The target is a PH domain-containing protein from Micromonospora.

Target sequence: MASTALTADHLHIRFTAGERMWIRREHLTVPLTAVRDATAVTEPLRLARGARSGLAVSGFVKIGTWGVLGGPRQLVSARAGQPGLHLTVDRAVTGYDEILLSDPTAPTVADAIRHATRSRP

Starting antibody Fv, numbered sequentially along each chain: VH: EVQLVESGGGLVQPGGSLRLSCAASGFTFSDYDMNWVRQAPGKGLEWVSYISDDGSYIYYADSVKGRFTISRDNAKNSLYLQMNSLRAEDTAVYYCARFGGSDDGDSSDYDSYYWGQGTLVTVSS VL: DIVMTQSPLSLPVTPGEPASISCRSSQSLDPFDGLTFLDWYLQKPGQSPQLLIYLASNRYSGVPDRFSGSGSGTDFTLKISRVEAEDVGVYYCMQLLPPITFGQGTRLEIK

Here is the predicted structure of the unmutated complex.
């Protein structure tokens, strides 16, 4: 699974070697100023919508980019049996409208992101 | 209860066409990717085609590419396989199938894999 | 395409004895940690295939615990600890990475 590390100013996302084959990057650094919303979701696979450039194994995993022919452009690294982090982000800054990551600690990470964004001057 | 019921099989001459249908019930059809799988008499299973839940991603086995067209009508809970330019080697029982688990993440494995009963296609002079 | 190779292709077994079926893939089926994209099916005579094991080692609901799956990477095994008469049929491994492919099948018979 992808991992997250939250600093005062940034969310750092790192992808495993297997995920990199489909996402085509080792990491993504998201400035917290580019985060519009952060929530924890129970069904992250369900939120990936539209045409894809990536891997899907039905009901088990989705890795890559969704929304490639229209709708929100989504960066997805999601699997069954895990809660997910759902971010709404600035496309001009990040290249995506949404980020969907399976993370067993998603509720805690989402709360931490919300607290960090509320504390900004 | 989940049901997948294939129809449209029959006897057809080489070079002919058939359209198979699969009626789905007991689940939200539009949430699931679907597959066609075939089995020639006395032979093993061969995957034929895949279509994503919204129809935006479609894939075929090399043996049928250019001759078969998969489609779905989510309003009618139906999956289709249009088979053109049929050959003797296309003779098989054709199954519609749902592979994999639920995207819901909270479902048990009950909401995962289903096969229809199959419909026989015979391509013979 | 990922080629799936099963052995043996024919497996006569005495009732009450164990059975073991091997499946090998031409490429790894573990692209991600903790996910192995291999399923096992049984097709009983005159029936549609029925799922036994999903993701290499998970028993599908209602499948007796005498069935177990193991393996990772490219080598996989289905075991039946004590074969019963109702276990007769053809066993298939199936890999889930696009495009989906099946093994050739293993015909299990009671002798």
């Amino acid at each position: 699974m992808a991992s997250t590390a939250l600093t005062a100013d940034h969310l750092h996302i790192r992808f495993t070697a297997g995920e990199r084959m489909w996402i085509r990057r080792e990491h993504l650094t998201v400035p917290l100023t580019a985060v519009r919303d952060a929530t924890a979701v129970t069904e992250p696979l369900r939120l990936a919508r539209g045409a894809r450039s990536g891997l899907a194994v039905s009901g088990f995993v989705k890795i890559g980019t969704w929304g490639v022919l229209g709708g929100p452009r989504q960066l997805v690294s999601a699997r069954a049996g895990q809660p997910g982090l759902h971010l709404t982000v600035d496309r001009a800054v990040t290249g995506y409208d949404e980020i969907l990551l399976s993370d067993p600690t998603a509720p805690t990470v989402a709360d931490a992101i919300r607290h960090a964004t509320r504390s900004r001057p | 209860e989940v049901q997948l019921v294939e129809s449209g099989g029959g006897l057809v001459q080489p070079g002919g066409s058939l359209r198979l249908s699969c009626a789905a019930s007991g689940f939200t059809f539009s949430d699931y990717d679907m597959n066609w799988v075939r089995q020639a008499p006395g032979k093993g299973l061969e995957w034929v085609s895949y279509i994503s839940d919204d129809g935006s991603y479609i894939y075929y086995a090399d043996s049928v590419k250019g001759r078969f067209t998969i489609s779905r009508d989510n309003a009618k809970n139906s999956l289709y396989l249009q088979m053109n330019s049929l050959r003797a080697e296309d003779t098989a029982v054709y199954y519609c199938a749902r592979f994999g688990g639920s995207d819901d993440g909270d479902s048990s494995d009950y909401d995962s894999y289903y096969w229809g009963q199959g419909t026989l296609v015979t391509v013979s002079s | 395409d990922i080629v799936m190779t099963q052995s043996p292709l024919s497996l006569p077994v005495t009732p009450g004895e164990p059975a073991s079926i091997s499946c090998r893939s031409s490429q790894s089926l573990d692209p991600f940690d903790g996910l192995t994209f291999l399923d096992w099916y049984l097709q009983k005579p005159g029936q549609s295939p029925q799922l036994l094991i999903y993701l290499a080692s998970n028993r599908y609901s209602g499948v007796p615990d005498r069935f177990s799956g193991s393996g990772s990477g490219t080598d996989f095994t289905l075991k039946i600890s004590r074969v019963e008469a109702e276990d007769v049929g053809v066993y298939y491994c199936m890999q889930l990475l696009p495009p989906i492919t099946f093994g050739q099948g293993t015909r299990l018979e009671i002798k």

All structures and outcomes here come from computation, not from experiment.

The first mutant, heavy-chain Y57N in CDR-H2, comes out ahead of the starting design in the prediction. The tyrosine simply rests against target R52, whereas asparagine lies along A51 and R52 and hydrogen-bonds to the backbone of G50 and R52. Heavy-chain Y50 also gains a hydrogen bond to target R52. A short amide seems well suited to this loop's exposed backbone, and the mutant becomes the working design.

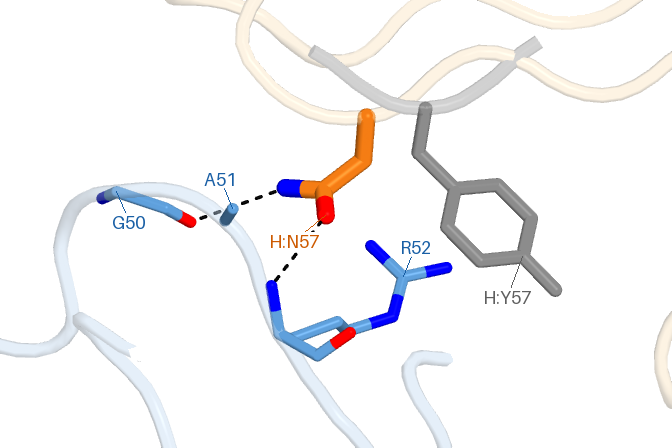
Heavy-chain Y57N, with the old side chain in gray, the new one in orange and target G50, A51 and R52 in blue. These views use one predicted model apiece and draw its polar contacts as dashes; the text counts only contacts that most of the models share.

Light-chain L35V in CDR-L1 falls behind the working design. Leucine reaches target R79, but valine makes no lasting contact, and the backbone hydrogen bond between light-chain D33 and that arginine goes too. Valine is probably too short, so leucine stays.

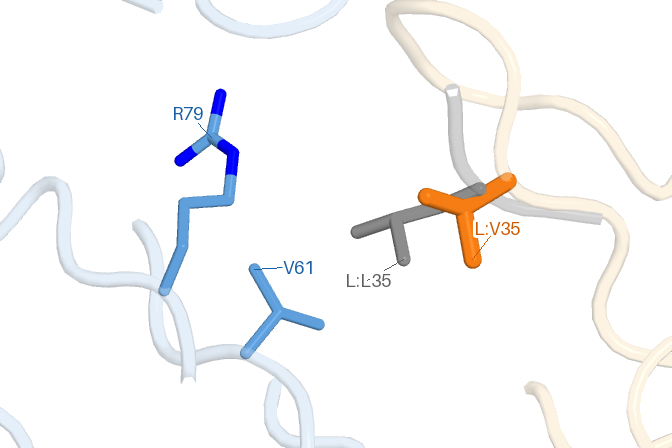
Light-chain L35V beside target V61 and R79.

With heavy-chain G101T in CDR-H3, the design drops far behind. The glycine makes backbone-to-backbone hydrogen bonds with target S58 and G59, an approach that may leave no room for a branched side chain. The mutant cannot be placed reliably on the target, so that explanation is tentative.

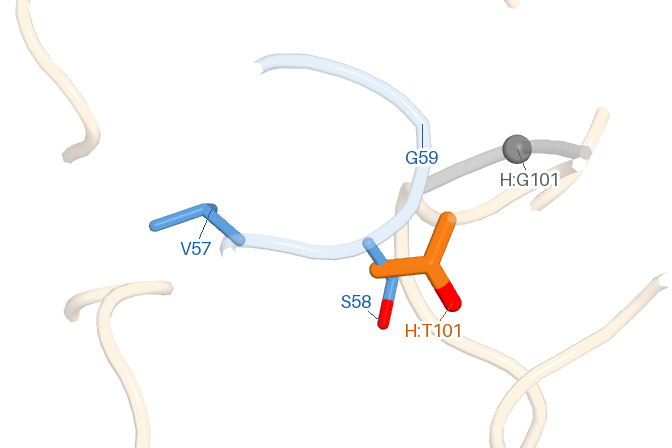
Heavy-chain G101T, laid onto the earlier design's pose, with target V57, S58 and G59.

Heavy-chain S56D in CDR-H2 comes out about level in the prediction. Serine and aspartate both sit against target G50, and the added charge finds no partner. The working design keeps its serine.

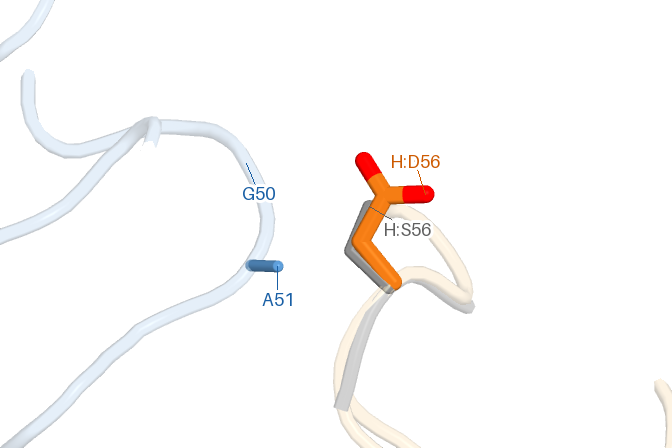
Heavy-chain S56D next to target G50 and A51.

The prediction puts light-chain F32H, in CDR-L1, behind. Phenylalanine covers target L55, V61 and I63 and extends to G18 and E19. Histidine keeps V61 and I63 but trades the others for target M1 and R79. Although light-chain P31 picks up target L55, the smaller, more polar ring is probably a poorer match for this hydrophobic patch.

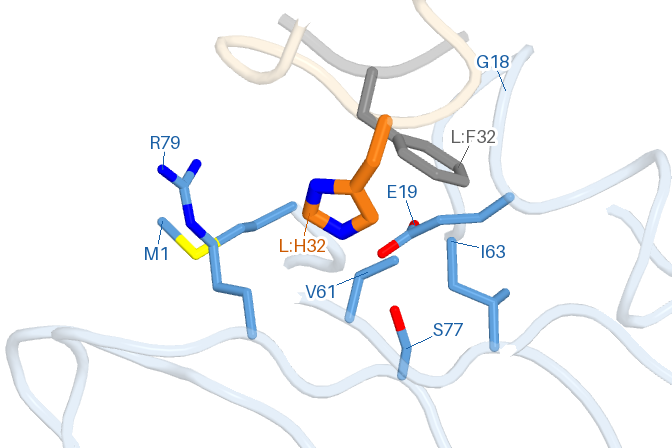
Light-chain F32H among target M1, G18, E19, V61, I63 and R79.

Heavy-chain D31E in CDR-H1 leaves the prediction essentially unchanged. Either acid forms a salt bridge with target R46. The longer glutamate also leans on the arginine, to no evident advantage, and is not carried forward.

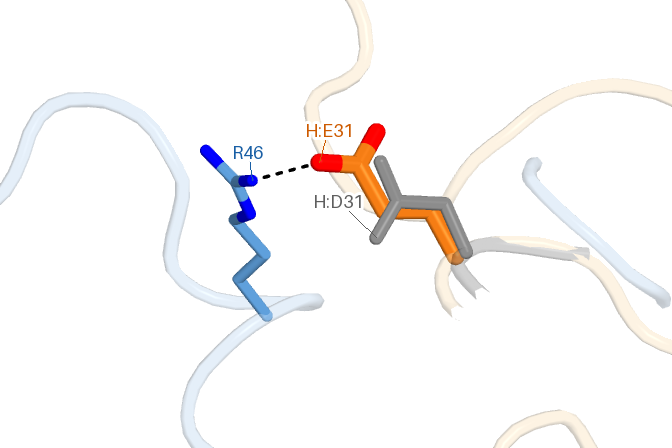
Heavy-chain D31E with target R46.

Heavy-chain D33Y, in the same loop, lands far behind. Aspartate hydrogen-bonds to target S58, while tyrosine touches A56 and S58 without making that bond. Light-chain F32 also loses target E19, and new hydrogen bonds elsewhere do not compensate. The likely reading is that a compact polar group fits beside target S58 much better than a bulky ring.

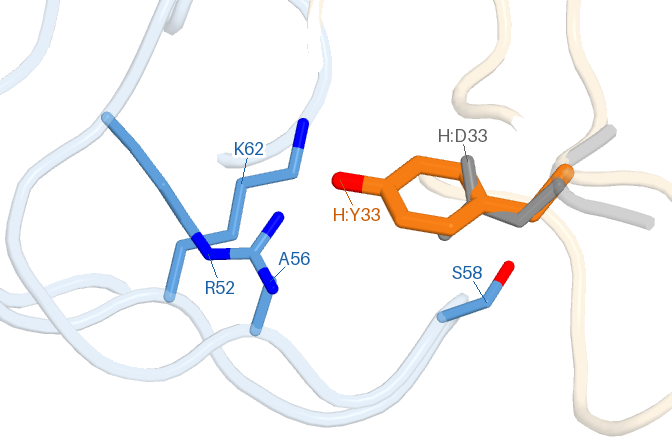
Heavy-chain D33Y near target R52, A56, S58 and K62.

The CDR-H3 mutant heavy-chain Y113I comes out behind. Tyrosine only grazes target F60, and isoleucine has no consistent contact, so the direct change explains little. However, light-chain F32, L96 and L97 lose target E19, V57 and L55, respectively, which suggests that the tyrosine helps position the light-chain loops.

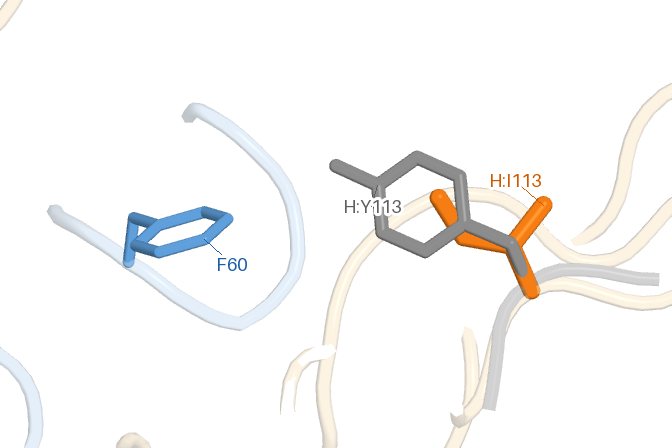
Heavy-chain Y113I with target F60.

Heavy-chain D103Y in CDR-H3 moves ahead in the prediction. Both side chains lie against target L45 and R46, and the mutation gives up a salt bridge with target K62, so the contacts alone do not explain the gain. Perhaps the broad ring covers this helical patch better and costs less to remove from water than a carboxylate. The working design now carries heavy-chain Y57N and D103Y.

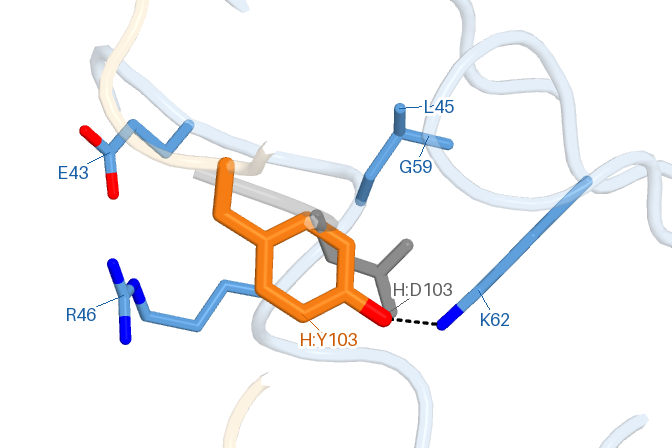
Heavy-chain D103Y among target E43, L45, R46, G59 and K62.

A mutant combining heavy-chain S56P with light-chain L35W comes out ahead. Proline extends the serine's contact with target G50 to A51 and may stiffen CDR-H2, where heavy-chain D54 now meets target R49. Tryptophan settles against target F60, whereas leucine was by now only brushing R79. Heavy-chain Y59 loses target R52, and light-chain F32 loses target W22. Neither mutation can be credited separately, and both enter the working design.

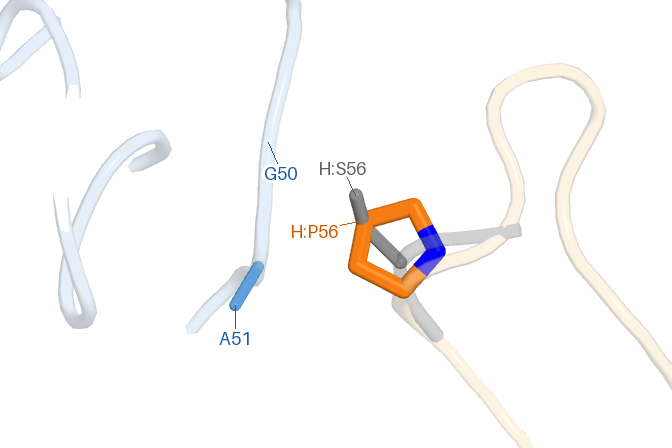
Heavy-chain S56P beside target G50 and A51.

Pairing heavy-chain N57L with light-chain D33W puts the design far behind. Leucine still touches target R52, but its side chain cannot make the asparagine's hydrogen bonds to the G50 and R52 backbone, and heavy-chain D54 and P56 lose contacts along that loop. The tryptophan, replacing an aspartate that hardly reaches target R79, spreads over M1, E19, V61, I63, A78 and R79. More contact is evidently not enough. The lost hydrogen bonds are a plausible cause, though either mutation could be responsible.

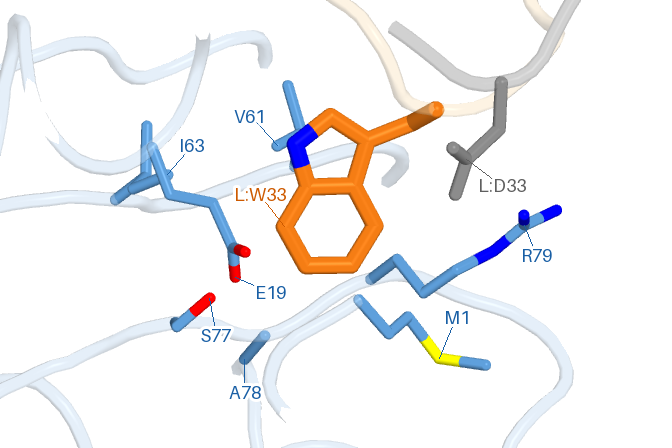
Light-chain D33W among target M1, E19, V61, I63, A78 and R79.

Heavy-chain S102G in CDR-H3 trails the working design. Neither residue does more than skim target G59, but hydrogen bonds disappear from heavy-chain D33 to target S58 and from heavy-chain Y103 to target K62. That lysine pairs with heavy-chain D53 instead. Glycine may loosen the loop and so unsettle its neighbors.

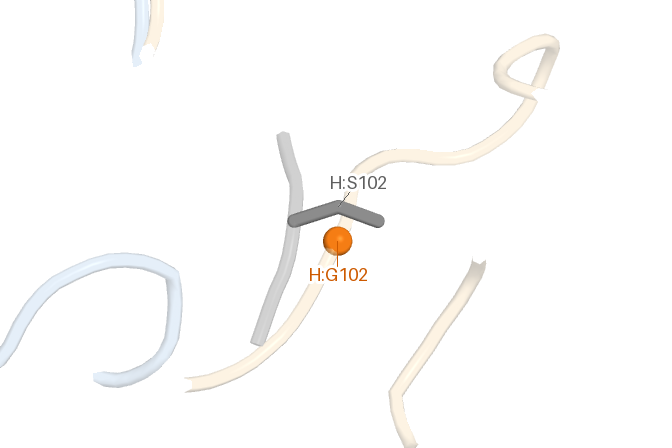
Heavy-chain S102G, with no target residue close enough to be drawn.

Light-chain L96S in CDR-L3 ends up behind in the prediction. Leucine fits against target V57 and F60, while serine scarcely reaches V57, probably leaving this hydrophobic surface poorly covered. Contacts shift farther away too, with heavy-chain N57 losing its hydrogen bond to the backbone of target G50.

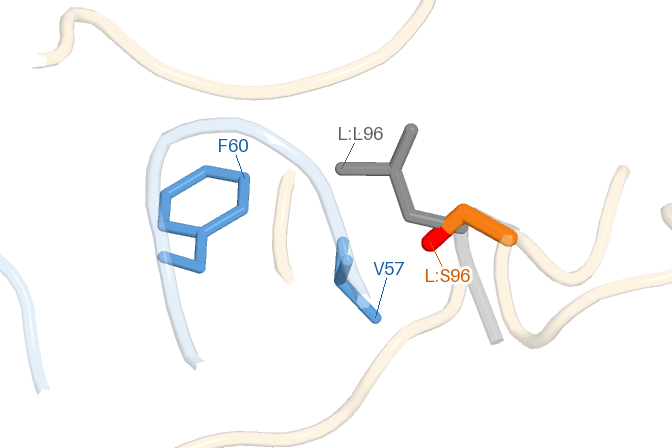
Light-chain L96S next to target V57 and F60.

Heavy-chain N57Y and light-chain W35L together restore the starting residues at those positions, and the mutant falls far behind. It lacks the amide that bonds to target G50 and R52 and the ring that meets target F60. No trustworthy pose emerges, so its contacts are unknown. The result fits a useful role for the removed side chains without separating their contributions.

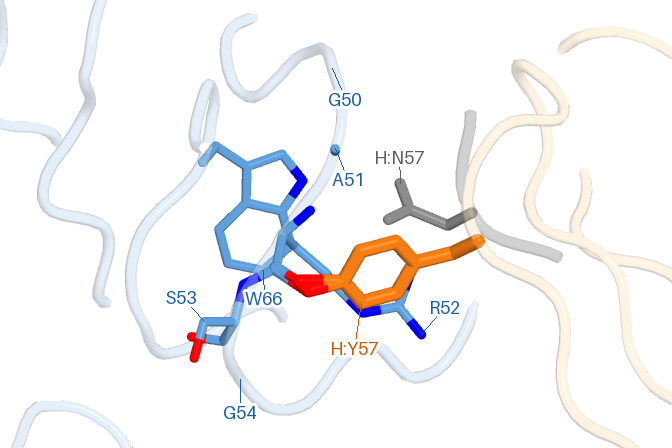
Heavy-chain N57Y with target G50, A51, R52, S53, G54 and W66.

The best design overall carries heavy-chain S56P, Y57N and D103Y with light-chain L35W. It comes out far ahead of the start in the prediction, and its interface is modelled with confidence.

Final sequence: VH: EVQLVESGGGLVQPGGSLRLSCAASGFTFSDYDMNWVRQAPGKGLEWVSYISDDGPNIYYADSVKGRFTISRDNAKNSLYLQMNSLRAEDTAVYYCARFGGSYDGDSSDYDSYYWGQGTLVTVSS VL: DIVMTQSPLSLPVTPGEPASISCRSSQSLDPFDGWTFLDWYLQKPGQSPQLLIYLASNRYSGVPDRFSGSGSGTDFTLKISRVEAEDVGVYYCMQLLPPITFGQGTRLEIK

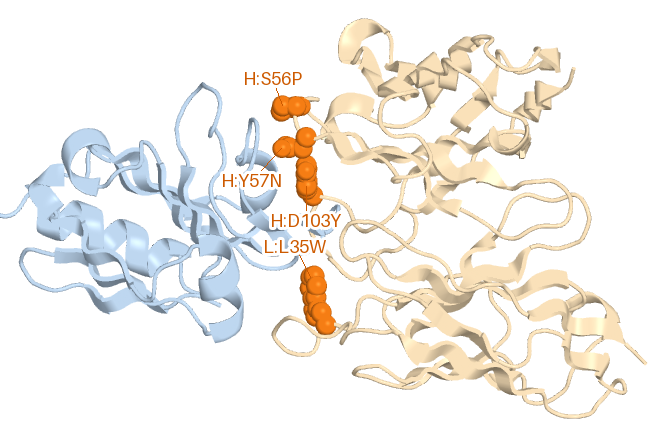
The final complex, with the target in pale blue, the binder in pale orange and side chains that differ from the start as orange spheres.

Against this target, the predictions favor compact polar groups facing the loops. Target R49 to R52 is best served by asparagine at heavy-chain 57, supported by a hydrogen bond from heavy-chain Y50 and a salt bridge from heavy-chain D54. Target S58 suits aspartate at heavy-chain 33 and glycine at heavy-chain 101. At target L45 and R46, tyrosine is preferred to aspartate at heavy-chain 103, while either acid serves at heavy-chain 31.

Over the target's strand residues L55, V57, F60, V61 and I63, the predictions favor substantial hydrophobic side chains, notably light-chain F32, F37 and L96. Light-chain W35 joins them, though its benefit is seen only together with heavy-chain P56. The changes to avoid are added bulk beside target S58, smaller or more polar residues on the light-chain contact surface, and the loss of heavy-chain S102 or Y113, which hardly touch the target but appear to support the residues that do.